How does an antibody grip a surface where charged, polar and greasy groups sit side by side? The target, a DUF2218 domain-containing protein from Vibrio, presents strands and a loop that mix carboxylates, glutamines and tryptophans, next to a helix bearing basic and aliphatic side chains. Covering the nonpolar parts is favorable, but a polar group stripped of water needs a new partner.

The target sequence is: MLHAKTHVHSEHVSKYLVVLCRHFARKVHAQWDEWQGIVHFPVGTARMEVDEKRSTLSIFCEAEDDKQLAMLKQVLEQHMEMFARRETIVLIWD

The starting antibody Fv is: VH: EVQLVQSGAEVKKPGSSVKVSCKASGGLFRDSTFSWVRQAPGQGLEWMGGIRVKNGNTNYAQKFQGRVTITADESTSTAYMELSSLRSEDTAVYYCARRNVFAPKDDHPSWGQGTLVTVSS VL: NFMLTQPHSVSESPGKTVTISCTRSSGDIRDGLIYWYQQRPGSAPTTVIYRYDERPSGVPDRFSGSIDSSSNSASLTISGLKTEDEADYYCQSYDLDVRAKVFGGGTKLTVL

Predicted complex (target, then binder):
């Protein structure tokens, strides 16, 4: 399993968590509450965690190979851009 | 499978406070989200608030904002709900419910047995 | 802010099928995960459906959940009714705008 993680700082992170999970749940298996979520894509799994005190959304990706991990990152980058309409958010992966 | 055991019934006077405990066994306590839900006699379920154990983030229903405090103690695997300035309409059974969103299957709330709090003058 | 509306009571004979509705007043029913709880008299609630239509381990497959976008509702269906199914049933979802869990008013199921 290959892993990648990113951290987003915004006052809107609680909304971003729910909007992302809710959107993906229409097509894939997803579970969430107000502070955490998990989305099971065909190419891998994304886990999301909000810390409201630090205004941080953390996203942890897991995939079997480099190609699948790259596809997972791209899906998250595209949808983050779509939902973060009032601010510029660039995902920097570790 | 998580077991939730709550503290025993309490009788309280108006104006006092009550603190109900919810001890969890099984599963990782740190990964838990706890909710507190109450049910007045003959009434439905009413959500009061919740906590994410890992980072201590809390969320409260507007009705209870300022009167409820929800905490968790990792050393004892116990969640707490404290309700202050008790009134007779706070007489209810108080439930804790626990969930772990990251569970691959059976991510569903598990419920404690309930704690009756009676507020009488 | 939305409400979840359930019928106050339903009744049906043993061996038959009953459906309990849970209608969301505004927004899309699919915008929050749907849970169903069974509460027998004097007992704590137990989860019978989570994530719209999944059953916890140990819940009989005669319990099923569904979503209907056209009526903006969720449903709990219990087939092959047994007398032990007599209980109150609550649906629950989550309201992102006020960041609160929302319960339906509950439905008393009588098995005659």
């Amino acid at each position: 399993m290959l892993h990648a993680k990113t951290h987003v700082h915004s006052e809107h992170v609680s909304k971003y968590l729910v909007v992302l999970c809710r959107h993906f749940a229409r097509k894939v298996h997803a579970q969430w509450d107000e502070w955490q979520g998990i989305v099971h894509f065909p190419v891998g799994t994304a886990r999301m965690e909000v810390d409201e005190k630090r205004s941080t959304l953390s996203i942890f990706c897991e995939a079997e190979d480099d190609k699948q991990l790259a596809m997972l990152k791209q899906v998250l980058e595209q949808h983050m851009e779509m939902f973060a309409r009032r601010e510029t958010i660039v995902l920097i992966w570790d | 499978e998580v077991q939730l055991v709550q503290s025993g019934a309490e009788v309280k006077k108006p104006g006092s406070s009550v603190k109900v405990s919810c001890k969890a066994s099984g599963g990782l306590f740190r990964d838990s989200t706890f909710s507190w839900v109450r049910q007045a006699p003959g009434q439905g379920l009413e959500w009061m608030g919740g906590i994410r154990v890992k980072n201590g983030n809390t969320n409260y229903a507007q009705k209870f904002q300022g009167r409820v405090t929800i905490t968790a103690d990792e050393s004892t695997s116990t969640a707490y709900m404290e309700l202050s300035s008790l009134r007779s309409e706070d007489t209810a059974v108080y439930y804790c419910a626990r969930r772990n969103v990251f569970a691959p299957k059976d991510d569903h709330p598990s419920w404690g047995q309930g704690t009756l709090v009676t507020v009488s003058s | 802010n939305f409400m979840l509306t359930q019928p106050h009571s339903v009744s049906e004979s043993p061996g038959k099928t009953v459906t309990i509705s849970c209608t969301r007043s505004s927004g899309d029913i699919r915008d929050g995960l749907i849970y169903w709880y069974q509460q027998r008299p004097g007992s704590a609630p137990t989860t019978v459906i989570y994530r719209y239509d999944e059953r916890p381990s140990g819940v009989p497959d005669r319990f099923s959940g569904s979503i209907d976008s056209s009526s903006n509702s969720a449903s709990l269906t219990i087939s092959g009714l047994k007398t032990e199914d007599e209980a109150d049933y609550y649906c629950q979802s989550y309201d992102l705008d006020v960041r609160a869990k929302v319960f339906g008013g509950g439905t008393k199921l009588t098995v005659l």

Numbering runs sequentially along each chain rather than by an antibody scheme. Binder residues are always marked heavy or light, and unmarked residues belong to the target. Every structure and outcome here is computed, with no affinity measurement behind it. Each round is compared with the parent, the best design so far, and its swaps are kept only if they improve on it.

What does heavy T33→I do in the first round? This CDR-H1 threonine hydrogen-bonds to target D33 and Q36 and rests against W35.

Result: Predicted affinity decreases. Isoleucine lies against W35 and Q36 but makes neither hydrogen bond. Both side chains are branched, so the missing hydroxyl is the likely cost.

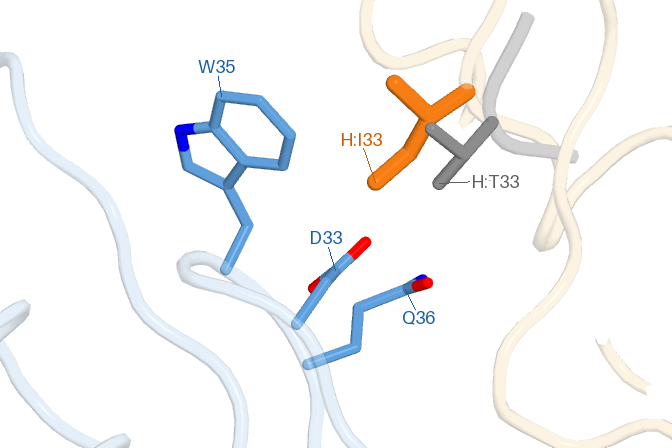
Heavy T33→I beside target D33, W35 and Q36, with the old side chain gray, the new one orange and target residues blue. These views use one predicted model apiece and draw its polar contacts as dashes; the text counts only contacts that most of the models share.

What follows from heavy N55→Y + light D28→N? The CDR-H2 asparagine hydrogen-bonds to the backbone of V50, while the CDR-L1 aspartate has no lasting contact.

Result: Predicted affinity increases, and this becomes the parent. Heavy Y55 hydrogen-bonds to E49 and covers V50 and D51, while heavy N57 takes over the V50 backbone bond. Light N28 stays off the target, so the ring's fit along the strand is the likelier cause, though the swaps are not tested apart.

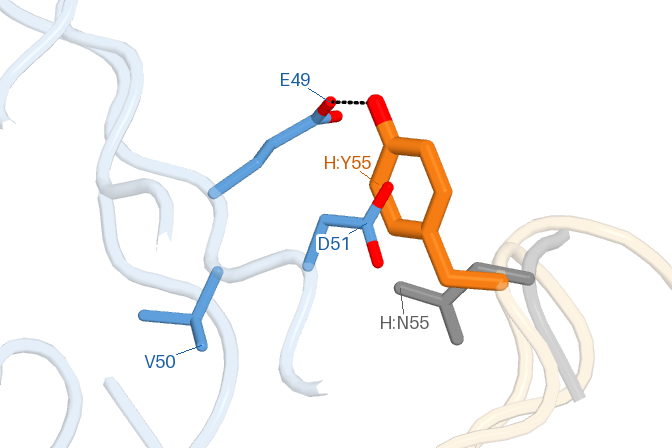
Heavy N55→Y with target E49, V50 and D51.

How does heavy L28→S + light K101→Y fare? Neither the CDR-H1 leucine nor the CDR-L3 lysine touches the target consistently.

Result: The pair increases predicted affinity and is carried forward. Heavy S28 makes no steady contact, and light Y101 only grazes D33 and E34. Elsewhere, light Y35 gains a hydrogen bond to Q31, while heavy R99 loses one to the W32 backbone. These contacts offer no clear explanation.

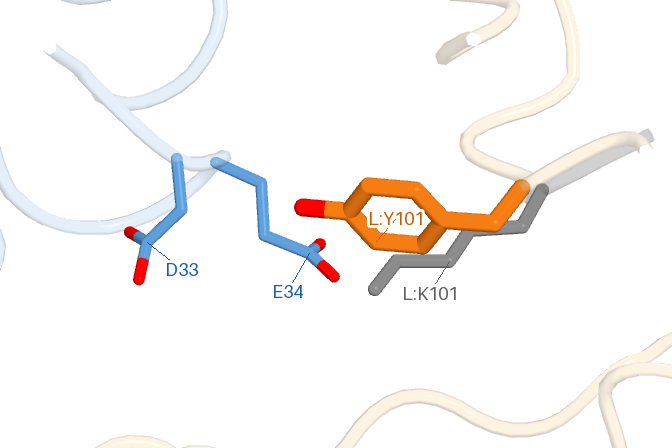
Light K101→Y near target D33 and E34.

What about heavy G50→M + heavy K54→Y, both in CDR-H2? The glycine just brushes W35, and the lysine lies against E49 in a salt bridge.

Result: Predicted affinity decreases. Methionine reaches E34 and W35, but tyrosine finds no stable partner. The lost charge pair may outweigh the added packing, or methionine may crowd the loop; this round cannot tell which.

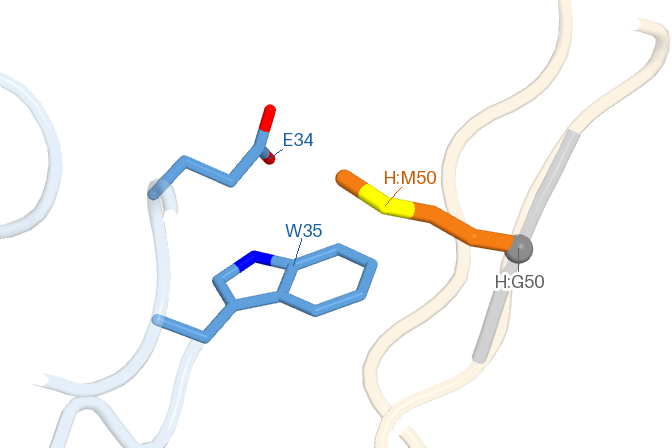
Heavy G50→M with target E34 and W35.

What happens with heavy Y55→R? In the parent, the tyrosine spans E49, V50 and D51 and hydrogen-bonds to E49.

Result: Predicted affinity decreases sharply. Arginine forms a salt bridge with D51, but gives up E49 and V50 and comes close to the positive charge of target R54. Despite its acids, this strand seems better served by a neutral ring with a hydroxyl.

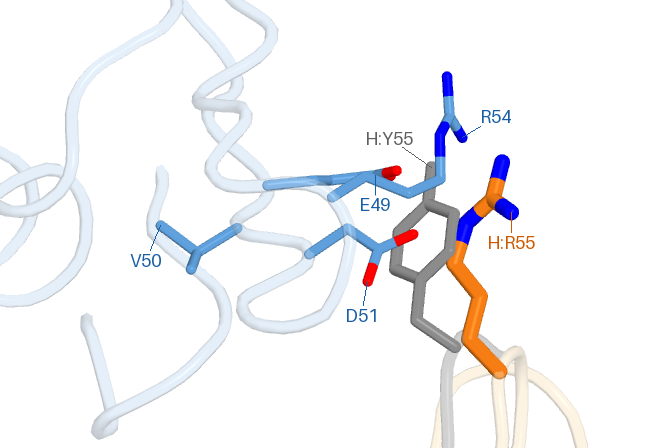
Heavy Y55→R among target E49, V50, D51 and R54.

How does the interface respond to light Y35→D + light Y50→K? The first tyrosine, in CDR-L1, hydrogen-bonds to Q31, which the second, in the framework, only skims.

Result: Predicted affinity is about the same, so the parent stays. Aspartate loses the bond, and lysine remains at the fringe of Q31. That bond appears dispensable, perhaps because heavy D107 now leans on the same glutamine.

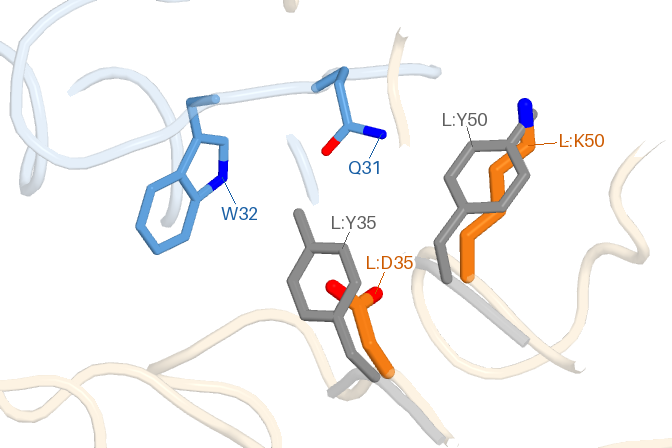
Light Y35→D + light Y50→K near target Q31 and W32.

Where does heavy V101→N + light Y101→D lead? The CDR-H3 valine nestles against Q31, W32 and Q36, and the tyrosine lightly touches D33 and E34.

Result: There is a large decrease in predicted affinity. Heavy N101 bonds to the W32 backbone and meets D33, while light D101 puts negative charge near E34. Heavy T33 also loses both hydrogen bonds. Lost nonpolar packing and charge repulsion are both plausible causes, and their shares are unknown.

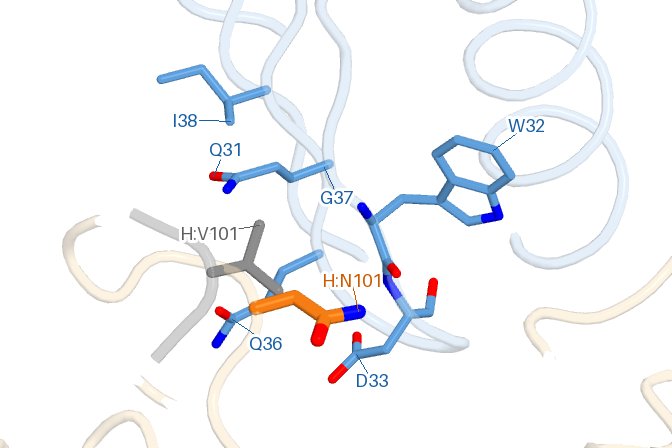
Heavy V101→N with target Q31, W32, D33, Q36, G37 and I38.

What comes of heavy N57→Y + light R99→K? The CDR-H2 asparagine sits against W35 and E52 and bonds to the backbones of V50 and E52. The CDR-L3 arginine forms salt bridges with E34 and E52.

Result: Predicted affinity decreases, and the binder shifts on the target. Tyrosine hydrogen-bonds to D51 and lies along D51 to K53, while lysine scarcely reaches E52. Losing the backbone bonds, the arginine's salt bridges or both could account for the drop.

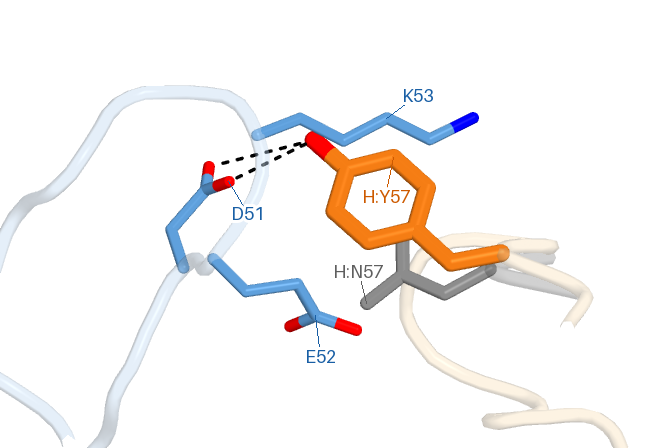
Heavy N57→Y near target D51, E52 and K53, with the old binder laid onto the new pose.

What is the effect of heavy T33→R + heavy R52→A? The threonine bonds to D33 and Q36 and touches W35. The CDR-H2 arginine lies over W35 and Q36, hydrogen-bonds to Q36 and pairs with E49.

Result: Predicted affinity holds roughly level, and neither swap is kept. Heavy R33 forms salt bridges with D33 and E34, and both new residues touch W35. The new charge pairs may offset the lost contacts, or one swap may help while the other hurts.

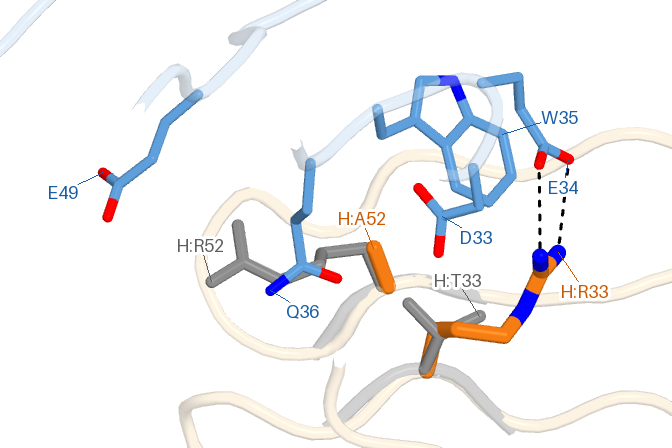
Heavy T33→R + heavy R52→A with target D33, E34, W35, Q36 and E49.

What does heavy N57→Y do alone? Here light R99 stays, and only the asparagine that touches W35 and holds the V50 and E52 backbones changes.

Result: Predicted affinity decreases steeply. Tyrosine contacts W35 and D51 to K53, bonding to D51 and the K53 backbone, but the original backbone bonds vanish, and heavy K54 and heavy Y55 no longer press against E49. The short amide probably fits the end of this strand in a way the ring cannot. Why the earlier pairing with light R99→K suffers less is unclear.

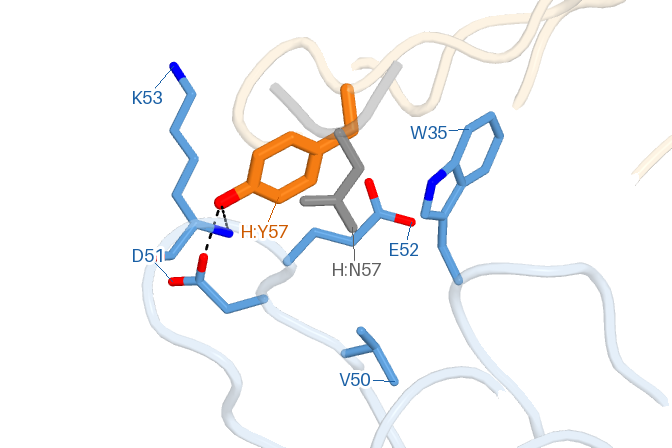
Heavy N57→Y with target W35, V50, D51, E52 and K53.

And heavy R52→G? This removes the side chain that covers W35 and Q36, bonds to Q36 and forms a salt bridge with E49.

Result: Predicted affinity increases, giving a new parent. Glycine hardly meets W35, but the backbone of heavy D31 now hydrogen-bonds to Q36, and heavy K54 still pairs with E49. Removing a bulky residue may let the loops settle more comfortably. The new bond cannot be the whole story, since it also appears with heavy Y55→R and heavy T33→R + heavy R52→A.

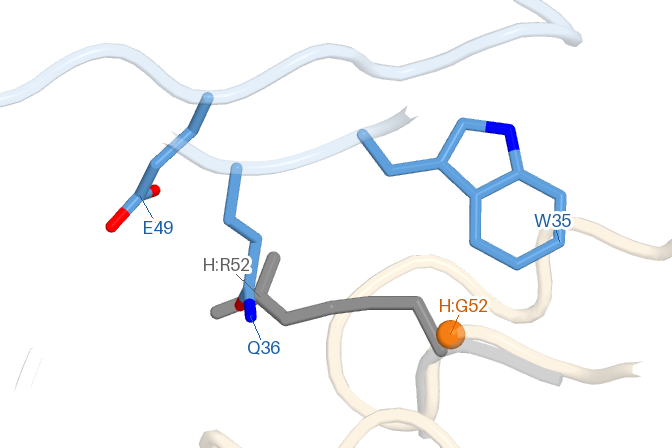
Heavy R52→G beside target W35, Q36 and E49.

How does light L33→M + light L96→E compare? The CDR-L1 leucine rests on W32, and the CDR-L3 leucine on K15 and V18 in the helix.

Result: Predicted affinity changes little, and the parent stands. Methionine keeps the W32 contact, while glutamate trades the helix packing for a salt bridge with R22, apparently an even exchange.

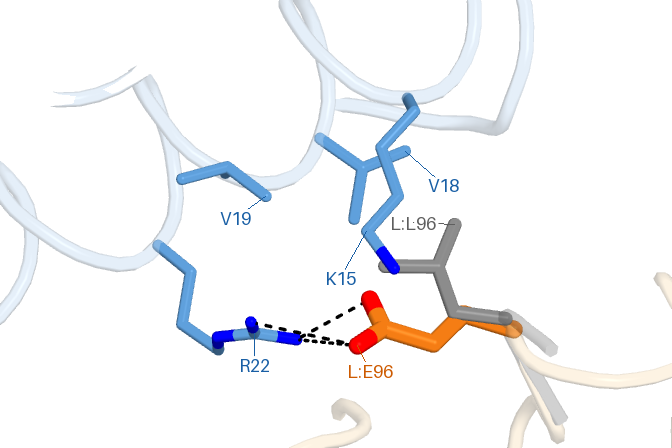
Light L96→E near target K15, V18, V19 and R22.

What does a round with heavy D31→Y + heavy D107→Q bring? The CDR-H1 aspartate pairs with R47 and bonds through its backbone to Q36. The CDR-H3 aspartate touches and hydrogen-bonds to Q31.

Result: No clear change in predicted affinity follows. Tyrosine preserves the backbone bond, and glutamine still lies against Q31. The lost salt bridge and hydrogen bond may be worth little more than the contacts these groups can make with water.

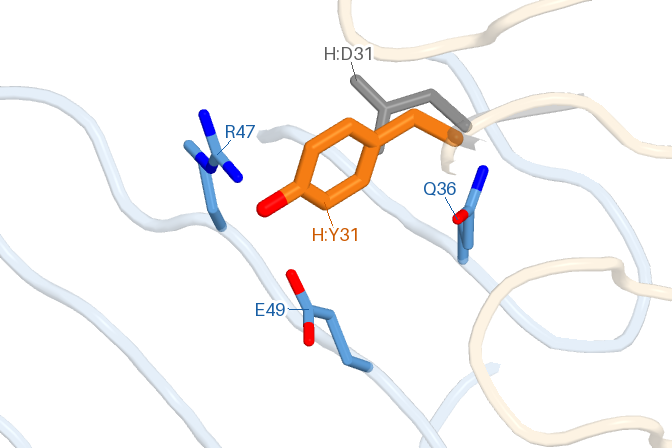
Heavy D31→Y with target Q36, R47 and E49.

What happens with light D31→P? This CDR-L1 aspartate engages R22 through packing, a salt bridge and a backbone hydrogen bond.

Result: Predicted affinity stays about where it was. Proline only brushes R22 and W32, while light R30 moves against R22 despite their like charges, and light R51 meets W32. This edge of the interface seems able to rearrange cheaply.

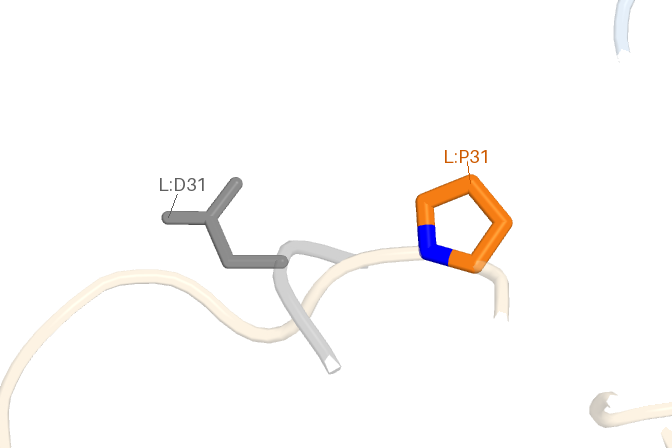
Light D31→P, with the old binder laid onto the new pose and no target residue close enough to draw.

What of heavy P109→D + light I34→V? Neither residue, in CDR-H3 and CDR-L1 respectively, has a persistent target contact.

Result: Predicted affinity is essentially unchanged. Both replacements stay off the target. Heavy D107 lets go of Q31 while the light chain gains contacts with H29 and Q31, changes that may cancel.

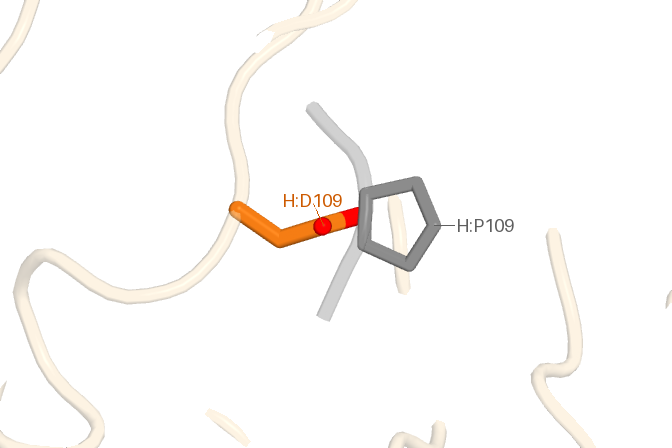
Heavy P109→D, with no target residue near enough to be shown.

How does heavy K54→Q + light R99→H turn out? The lysine forms a salt bridge with E49 while sitting near the like charge of R47, and the arginine pairs with E34 and E52.

Result: The swaps decrease predicted affinity. Glutamine still touches E49 and hydrogen-bonds to it, but histidine merely grazes S14, and heavy N59 loses its hold on E34. The lost salt bridges are the likely cause, though neither swap can be blamed alone.

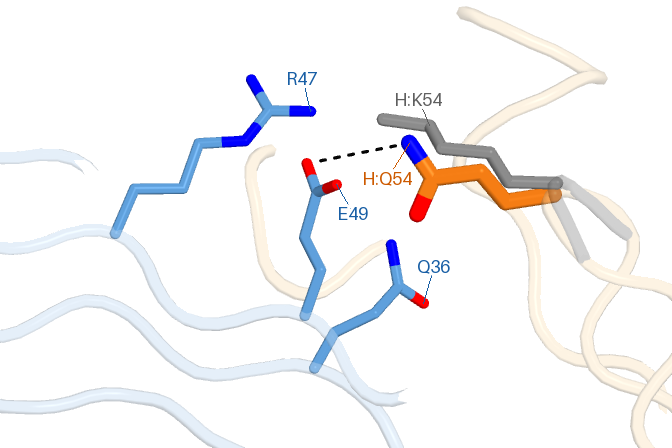
Heavy K54→Q with target Q36, R47 and E49.

The best design overall carries heavy L28→S + heavy R52→G + heavy N55→Y + light D28→N + light K101→Y. Its predicted affinity is far higher than that of the start, and its interface is modelled with confidence.

Its sequence is: VH: EVQLVQSGAEVKKPGSSVKVSCKASGGSFRDSTFSWVRQAPGQGLEWMGGIGVKYGNTNYAQKFQGRVTITADESTSTAYMELSSLRSEDTAVYYCARRNVFAPKDDHPSWGQGTLVTVSS VL: NFMLTQPHSVSESPGKTVTISCTRSSGNIRDGLIYWYQQRPGSAPTTVIYRYDERPSGVPDRFSGSIDSSSNSASLTISGLKTEDEADYYCQSYDLDVRAYVFGGGTKLTVL

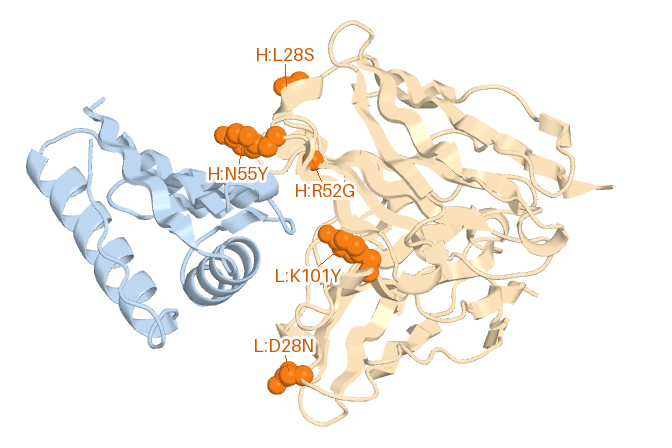
The whole final complex, with the target pale blue, the binder pale orange and side chains that differ from the start as orange spheres.

So what does this target want from a binder? Along target E49 to E52, the predictions favor a tyrosine at heavy 55 to cover the strand, a short amide at heavy 57 to bond to the backbone, and glycine over arginine at heavy 52. Around target Q31 to Q36, they favor a hydrogen-bond donor such as threonine at heavy 33. Heavy V101 supplies nonpolar packing there, alongside the untested heavy F102. Positive charges at heavy 54 and light 99 appear to suit target E49, E34 and E52, although the evidence for these and for the valine comes from paired swaps.

The predictions are tolerant at heavy 31 and 107 and at the light-chain positions facing target K15, V18 and R22. They disfavor isoleucine at heavy 33, arginine at heavy 55, tyrosine at heavy 57 and, less certainly, an acid at light 101 beside target E34. Throughout, they favor a side chain's fit to its surroundings over the sheer number of contacts it makes.